# Reading an antibody interface on a bacterial cold-shock domain

The target is a bacterial protein containing a cold-shock domain, and the binder is an antibody Fv. All structures and outcomes here are computed predictions, not measurements.

Target: MAQGTVKWFNGAKGFGFITPEGGGADLFVHSSALGGDLQRLEDGQSVRFTVTQGAKGLQATEVSTC

Starting design: VH: QVQLQESGPGLVKPSETLSLTCTVSGGSVSDLNYNWGWIRQPPGKGLEWIGSILNSEGTNYNPSLKSRVTISVDTSKNQFSLKMNSMTAADTAVYYCAREDLILVSQERGTVSFYFDYWGQGTLVTVSS VL: QSALTQPPSVSGAPGQRVAISCTGSSAIIGRGSAFHWYQQLPRTAPKLLIYGSTNRASGVPDRFSGSQSGTSASLVITGLQPEDEADYFCQSWVQRSDVTVFGTGTKVTVL

In silico complex, binder last:
């Protein structure tokens, strides 16, 4: 499980980007990849996630708050 | 294969509220992978996006229409709906429902886009007394 | 004024090439935007042709191709067929304002 900070999340459209802890490229996150009952994230929120190879590149999945 | 079907009245009197429903089959309106949108087209004219909804809570509306539009979801009937208040003759159009999907354009730049991959066949709404 | 402007009409003979421009207002359309294209046959609903500027939707013949330069896009039809006579709309999503915009539309006439 990796950790990072939500850079921003667009709740109306269901997507956002996460800045990984320790650097590297920002990761796409879709609302369908949020764990549990989460339907949205908040800007600046600390999160844990799995890095998964999606059709368009790396993305965050199984995203939960920490 | 997802299919979308509009239903509602074809005639609305001026100043009244339009109410349309889109029934989804072959998929779920609560599927978080997709948004659900309404688009209209006045006879002989272009397409105008009205708004979109994600899972009953994430609404987004065309700023020019926002003050009189509400989009909602009924998960028990697998439907999403459009209400538009204060109808006028300028609102006479074919109304389409459509499924909205996301494409990741650039992870490095943090850019995405949205497009409509499946459309209903449309329903003509005429505003006349 | 539309954020996405298309020529009102273009025409070509069967077998020829036609191109449809979709000119984005740089004040509104951000760099890195993608463009999508729809075909609307007479008295039918729009149908997705191209998404993400260059990707053909399932079942779309390869004589349809899309491209993008900056805040503008182009749809090219090669080997023009009589059944290609339709209206064509480009579309983009303005990320900064979270607004979907459609182009002004282009009628393709097959001569």
């Amino acid at each position: 499980m990796a950790q990072g900070t939500v850079k921003w999340f667009n709740g109306a459209k269901g997507f956002g980007f996460i800045t990984p802890e320790g650097g590297g490229a920002d990761l796409f996150v879709h609302s369908s990849a949020l764990g549990g009952d989460l339907q949205r994230l908040e800007d600046g929120q600390s999160v844990r996630f799995t890095v998964t190879q999606g059709a368009k590149g790396l993305q965050a999945t199984e995203v939960s708050t920490c | 294969q997802v299919q979308l079907q509009e239903s509602g009245p074809g005639l609305v009197k001026p100043s009244e509220t339009l109410s349309l429903t889109c029934t989804v089959s072959g998929g779920s309106v609560s599927d978080l992978n997709y948004n659900w949108g309404w688009i209209r087209q006045p006879p002989g004219k272009g397409l105008e996006w009205i708004g979109s909804i994600l899972n009953s809570e994430g609404t987004n509306y065309n700023p020019s229409l926002k003050s009189r539009v509400t989009i909602s979801v009924d998960t028990s009937k697998n439907q999403f709906s459009l209400k538009m208040n204060s109808m006028t003759a300028a609102d006479t159009a074919v109304y389409y429902c459509a499924r909205e999907d996301l494409i990741l354009v650039s992870q490095e730049r943090g850019t995405v886009s949205f497009y409509f991959d499946y459309w209903g066949q449309g329903t003509l709404v005429t505003v006349s007394s | 004024q539309s954020a996405l402007t298309q020529p009102p009409s273009v025409s070509g003979a069967p077998g020829q090439r036609v191109a449809i421009s979709c000119t984005g207002s740089s004040a509104i359309i951000g760099r890195g935007s993608a463009f999508h294209w729809y075909q609307q046959l007479p008295r039918t609903a729009p149908k997705l042709l191209i998404y993400g500027s260059t990707n053909r939707a399932s079942g779309v013949p390869d004589r349809f191709s899309g491209s993008q330069s900056g805040t503008s896009a182009s749809l090219v039809i090669t080997g023009l067929q009589p059944e290609d006579e339709a209206d064509y709309f480009c579309q983009s999503w303005v990320q900064r304002s979270d607004v979907t915009v459609f182009g002004t539309g282009t009628k393709v006439t097959v001569l």

Numbering runs sequentially along each chain. Binder residues are marked heavy or light; all others are the target's.

The starting design, our first baseline, lays CDR-H3 across the target's aromatic strands: heavy Leu102, Leu104, Val112 and Phe114 together cover Phe15, Phe17 and Phe28. The target's loop residue Lys13 forms a salt bridge with heavy Glu100 and rests against heavy Phe114 and light Trp93. Heavy Asn33, heavy Asn55 and light Asp98 hydrogen-bond to Ser32, Gln39 and Asn10, respectively.

## Heavy isoleucine in place of Leu32, tyrosine in place of Leu54, serine in place of Glu57, leucine in place of Val112

Problem: How does this variant, spanning all three heavy loops, fare?

Solution: Predicted binding is much weaker. Heavy Leu112 adds Phe17 and heavy Tyr54 meets Lys13, but heavy Ile32 trades Ser31 and Ser32 for His30. The pose shifts, losing the heavy Glu100 salt bridge and the hydrogen bonds to Ser32 and Gln39, which new bonds elsewhere apparently cannot offset.

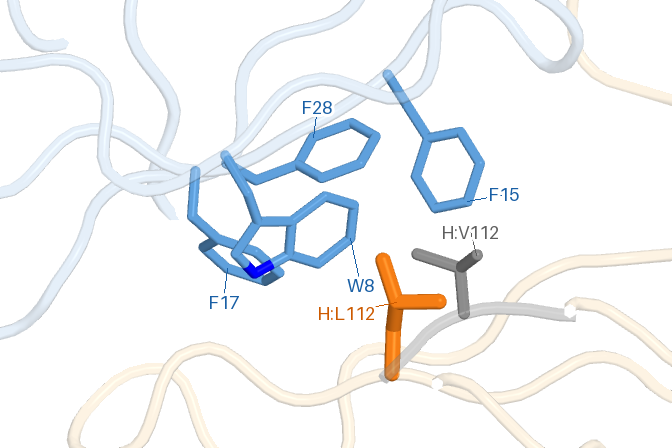
Leucine (orange, new) in place of heavy Val112 (gray, old), with target Phe15, Phe17 and Phe28 (blue). In every panel, a dashed line is a polar contact in that particular model; a bond that most other predictions lack is treated as absent in the text.

## Heavy glutamate in place of Gly58, tryptophan in place of Thr59, proline in place of Leu104, tyrosine in place of Phe114

Problem: What follows from changing CDR-H2 and CDR-H3 together?

Solution: Predicted affinity falls. Heavy Glu58 reaches Ala12, but heavy Pro104 lacks leucine's contact with Phe17, and heavy Tyr114 only grazes Lys13 and Phe15. The binder shifts and loses the heavy Glu100 salt bridge. No single swap can be blamed.

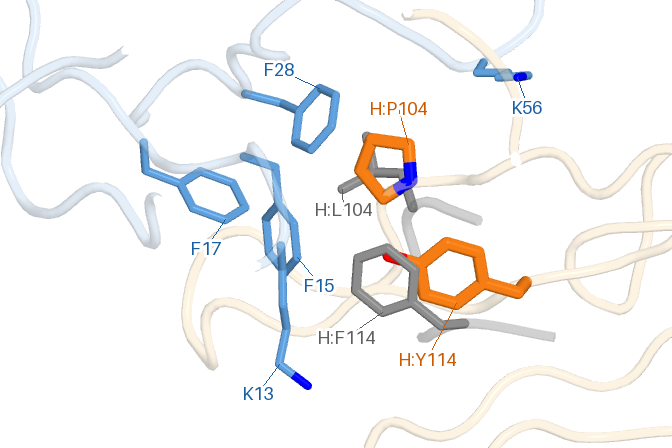
Heavy proline in place of Leu104 and tyrosine in place of Phe114, with target Lys13, Phe15, Phe17 and Phe28.

## Heavy phenylalanine in place of Leu54

Problem: Does a ring matter at this CDR-H2 position?

Solution: Predicted binding is about the same, so the baseline stays. The ring settles against Lys13, Gly14 and Ser31, which leucine only brushes, yet the extra contact brings no clear gain.

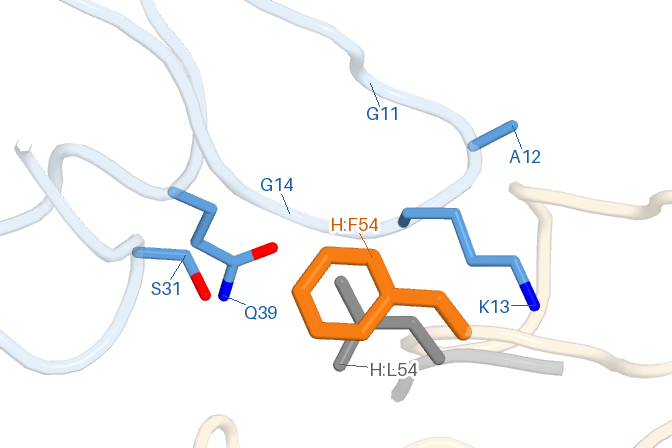
Phenylalanine in place of heavy Leu54, with target Lys13, Gly14 and Ser31.

## Heavy lysine in place of Asn33, tyrosine in place of Asn35, alanine in place of Gly110, leucine in place of Phe114

Problem: How do these CDR-H1 and CDR-H3 swaps compare?

Solution: The variant comes out behind in the prediction. Heavy Ala110 meets Trp8 and Phe17, and heavy Tyr35 bonds to the Lys13 backbone. However, heavy Leu114 lets go of Phe15, while the Ser32 and Gln39 hydrogen bonds and the heavy Glu100 salt bridge vanish, plausibly outweighing those gains.

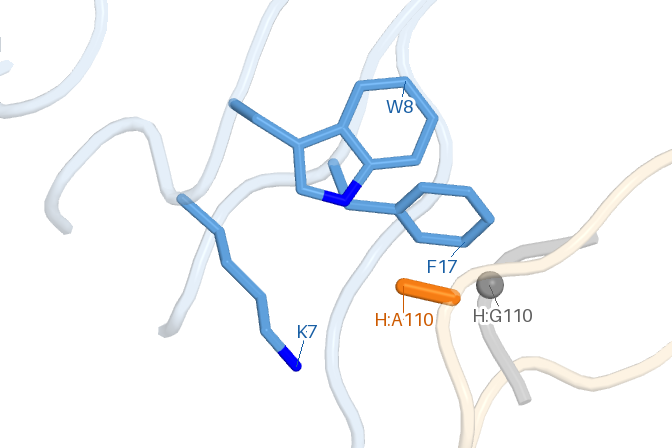
Alanine in place of heavy Gly110, with target Trp8 and Phe17.

## Light tyrosine in place of Trp93

Problem: What does a smaller aromatic do in CDR-L3?

Solution: Predicted binding is stronger, and this becomes the baseline. Tyrosine keeps Lys13 but gives up Phe15, which light Gln95 now touches. Heavy Asn60 also reaches Lys13, so the smaller ring may let its neighbours settle closer.

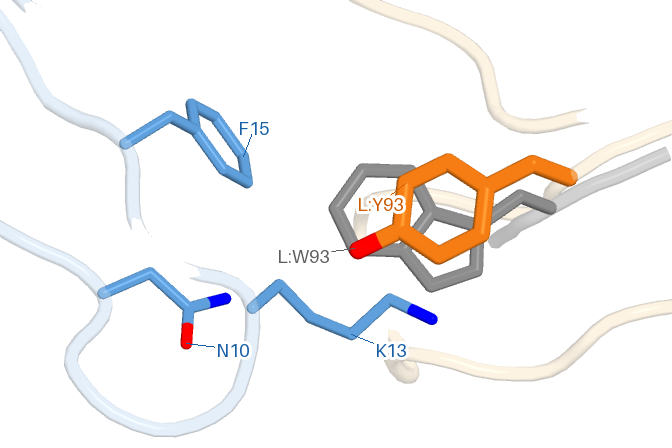
Tyrosine in place of light Trp93, with target Lys13 and Phe15.

## Heavy lysine in place of Asn33, threonine in place of Asn35, asparagine in place of Gly58

Problem: What do these polar swaps in CDR-H1 and CDR-H2 do?

Solution: Together they are expected to hurt. Heavy Asn58 lies against Gly11 and Ala12, but heavy Lys33 exchanges the Ser32 hydrogen bond for contact with His30, and heavy Asn60 leaves Lys13.

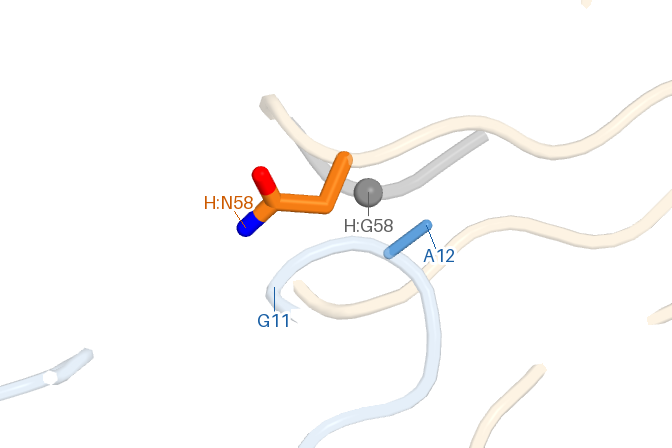
Asparagine in place of heavy Gly58, with target Gly11 and Ala12.

## Heavy asparagine in place of Gly58

Problem: How does this CDR-H2 swap perform alone?

Solution: It is predicted to destabilize the complex. Asparagine presses on Gly11 and Ala12, which glycine hardly reaches, but gains no hydrogen bond, and heavy Leu32 loses Ser31. An amide without a partner may be a poor bargain here.

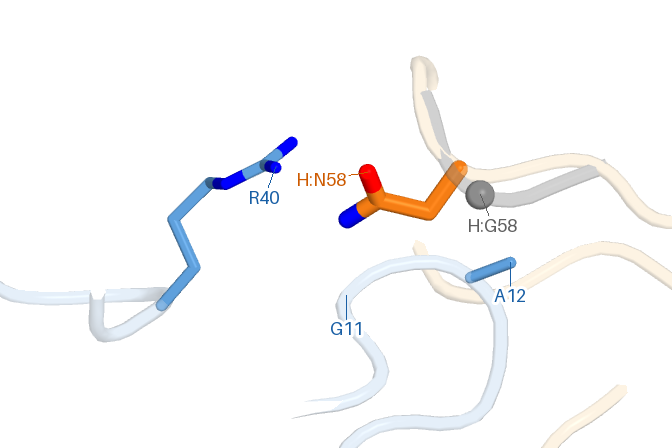
Asparagine in place of heavy Gly58, with target Gly11, Ala12 and Arg40.

## Heavy phenylalanine in place of Leu104

Problem: What happens with a larger hydrophobe in CDR-H3?

Solution: Predicted affinity falls sharply. The ring keeps leucine's current partners, Phe28 and Lys56, and adds Phe17. These contacts do not explain the drop.

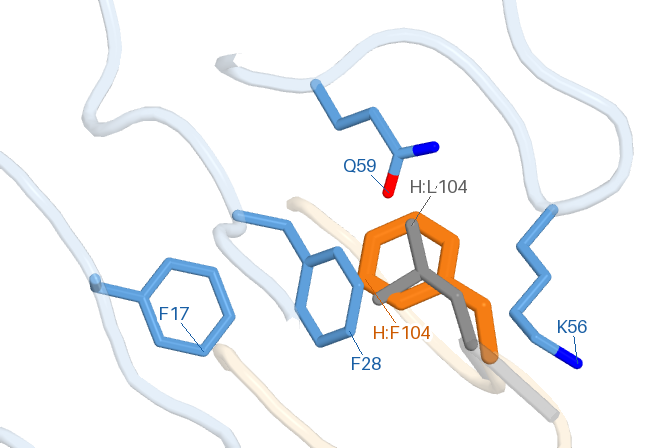
Phenylalanine in place of heavy Leu104, with target Phe17, Phe28 and Lys56.

## Heavy threonine in place of Asn33, phenylalanine in place of Leu104, tyrosine in place of Phe114; light arginine in place of Tyr93

Problem: Where does this two-chain variant land?

Solution: It comes out far behind in the prediction. The replaced residues engage Ser32, Phe28, Lys56, Phe15 and Lys13 in the baseline, but the new placement is too uncertain to interpret.

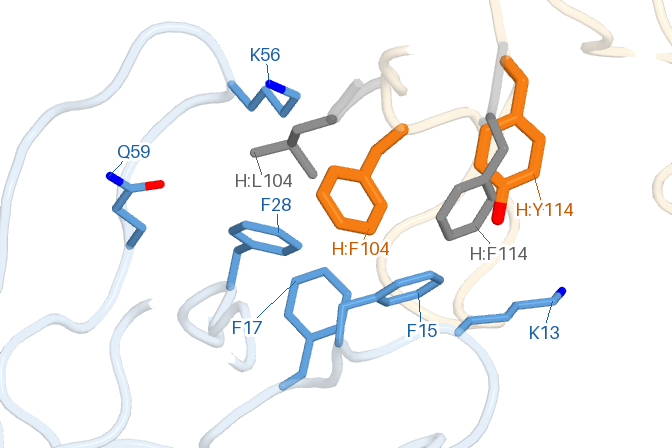
Heavy phenylalanine in place of Leu104 and tyrosine in place of Phe114, with target Lys13, Phe15 and Phe28.

## Heavy asparagine in place of Leu32, tryptophan in place of Glu100, tyrosine in place of Leu102; light isoleucine in place of Gln95

Problem: What results from altering CDR-H1, CDR-H3 and CDR-L3?

Solution: Predicted binding is far weaker, and no reliable arrangement emerges. Removing the acid that pairs with Lys13 while enlarging the side chain on Phe15 and Phe28 may disrupt the core.

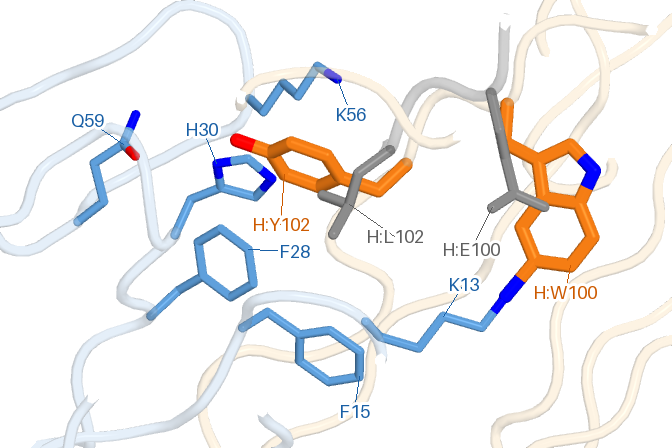
Heavy tyrosine in place of Leu102 and tryptophan in place of Glu100, with target Lys13, Phe15 and Phe28.

## Heavy leucine in place of Asp31, lysine in place of Asn33, glutamate in place of Gly110

Problem: How does rearranging charges in CDR-H1 and CDR-H3 play out?

Solution: Predicted affinity rises, and all three swaps enter the baseline. Where glycine offers little, heavy Glu110 forms a salt bridge with Lys7, hydrogen-bonds to Trp8 and touches Phe17, despite nearby Asp26's like charge. Heavy Lys33 touches Ser32 without the old hydrogen bond, and heavy Leu31 makes no lasting contact. The glutamate is the likeliest contributor, though untested alone.

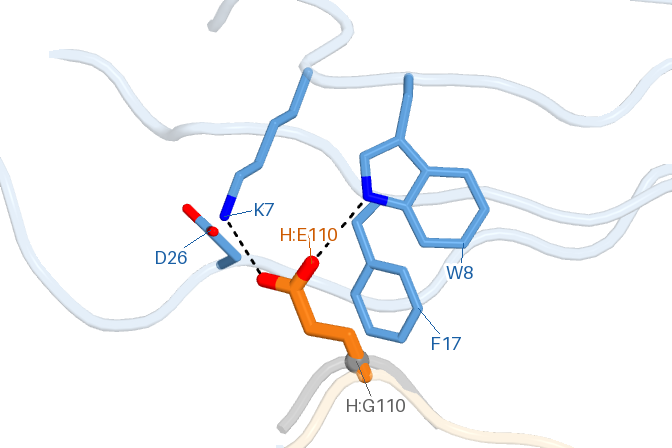
Glutamate in place of heavy Gly110, with target Lys7, Trp8, Phe17 and Asp26.

## Light threonine in place of Asp98

Problem: Does this CDR-L3 acid matter?

Solution: The prediction is essentially level, and aspartate stays. Threonine trades the Asn10 hydrogen bond for packing against Lys13, apparently an even exchange.

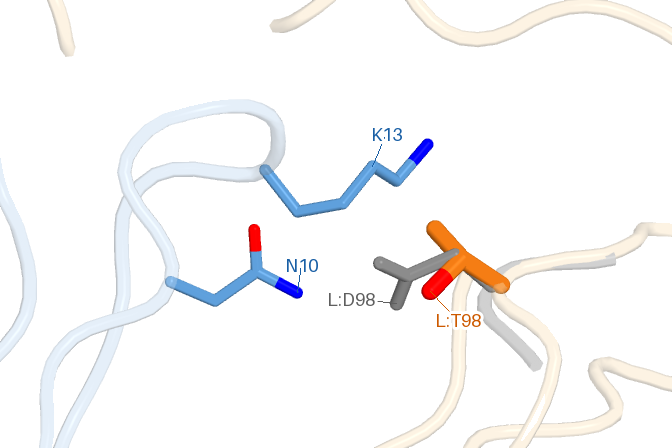
Threonine in place of light Asp98, with target Asn10 and Lys13.

## Heavy threonine in place of Asn35, asparagine in place of Gly58, aspartate in place of Asn60, alanine in place of Asp117

Problem: How do these swaps across the heavy chain fare together?

Solution: They are predicted to stabilize the complex, and all join the baseline. Heavy Asp60 adds a salt bridge to Lys13. Heavy Asn58, unfavorable alone earlier, now hydrogen-bonds to Arg40, suggesting that its value depends on context. Heavy Thr35 and Ala117 make little or no contact. The credit cannot be divided.

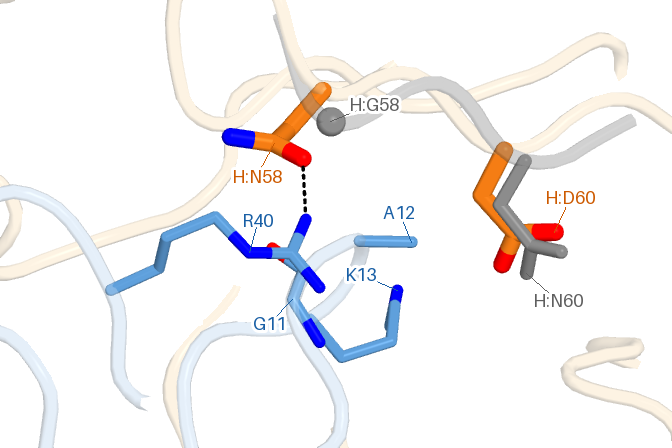
Heavy asparagine in place of Gly58 and aspartate in place of Asn60, with target Ala12, Lys13 and Arg40.

## Heavy tyrosine in place of Phe114

Problem: What does one added hydroxyl do in CDR-H3?

Solution: Predicted binding is much weaker. Tyrosine retains Lys13 and Phe15 and bonds to the Lys13 backbone, while heavy Leu104 loses its backbone hydrogen bond to Lys56. Accommodating the hydroxyl may strain the loop.

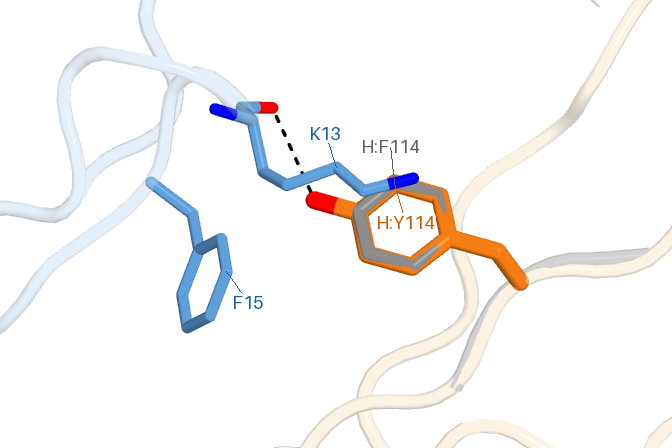
Tyrosine in place of heavy Phe114, with target Lys13 and Phe15.

## Heavy asparagine in place of Leu32, aspartate in place of Ser52; light glutamine in place of Tyr93

Problem: What comes of making these positions more polar?

Solution: The swaps are expected to hurt badly. Heavy Asn32 adds hydrogen bonds to Ser31, Ser32 and Gln39, and heavy Asp52 pairs with Lys13. But light Gln93 lacks the ring's contact with Lys13, light Gln95 leaves Phe15, and heavy Leu104 loses its Lys56 bond. The polar gains seem unable to replace that packing.

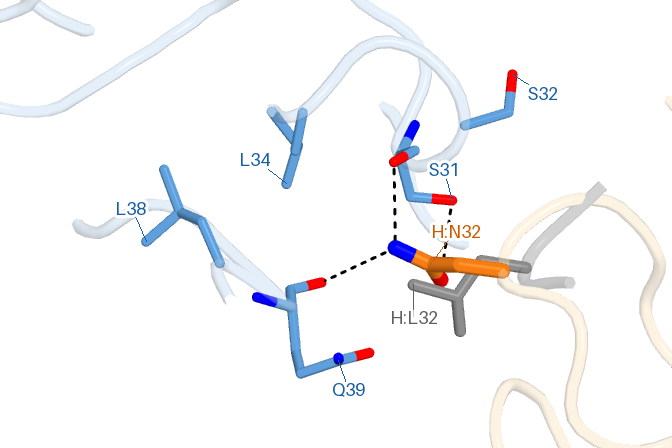
Asparagine in place of heavy Leu32, with target Ser31, Ser32 and Gln39.

## What the target wants

The best design carries light Tyr93 and heavy Leu31, Lys33, Thr35, Asn58, Asp60, Glu110 and Ala117. Its modelled interface is confident, and its predicted binding is far stronger than the start's.

Final design: VH: QVQLQESGPGLVKPSETLSLTCTVSGGSVSLLKYTWGWIRQPPGKGLEWIGSILNSENTDYNPSLKSRVTISVDTSKNQFSLKMNSMTAADTAVYYCAREDLILVSQERETVSFYFAYWGQGTLVTVSS VL: QSALTQPPSVSGAPGQRVAISCTGSSAIIGRGSAFHWYQQLPRTAPKLLIYGSTNRASGVPDRFSGSQSGTSASLVITGLQPEDEADYFCQSYVQRSDVTVFGTGTKVTVL

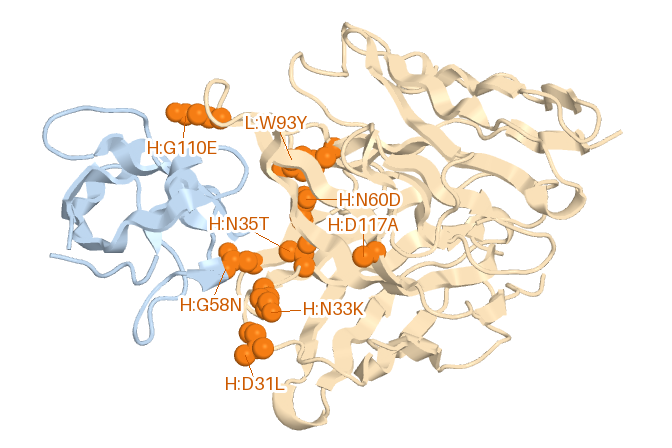
The final complex, target pale blue and binder pale orange, with changed side chains as orange spheres.

The predictions favor a hydrophobic core over Phe15 and Phe28: aliphatic heavy Leu102, Leu104 and Val112, plus heavy Phe114. They favor acids facing the target's lysines, heavy Glu100 and Asp60 at Lys13 and heavy Glu110 at Lys7, with light Tyr93 alongside Lys13. At the rim, they favor keeping heavy Leu32 against Ser31, with heavy Asn55 and Asn58 bonded to Gln39 and Arg40.

They disfavor phenylalanine at heavy 104, tyrosine at heavy 114, an unpartnered asparagine at heavy 58, and combinations that sacrifice core packing or the heavy Glu100 salt bridge for new contacts elsewhere.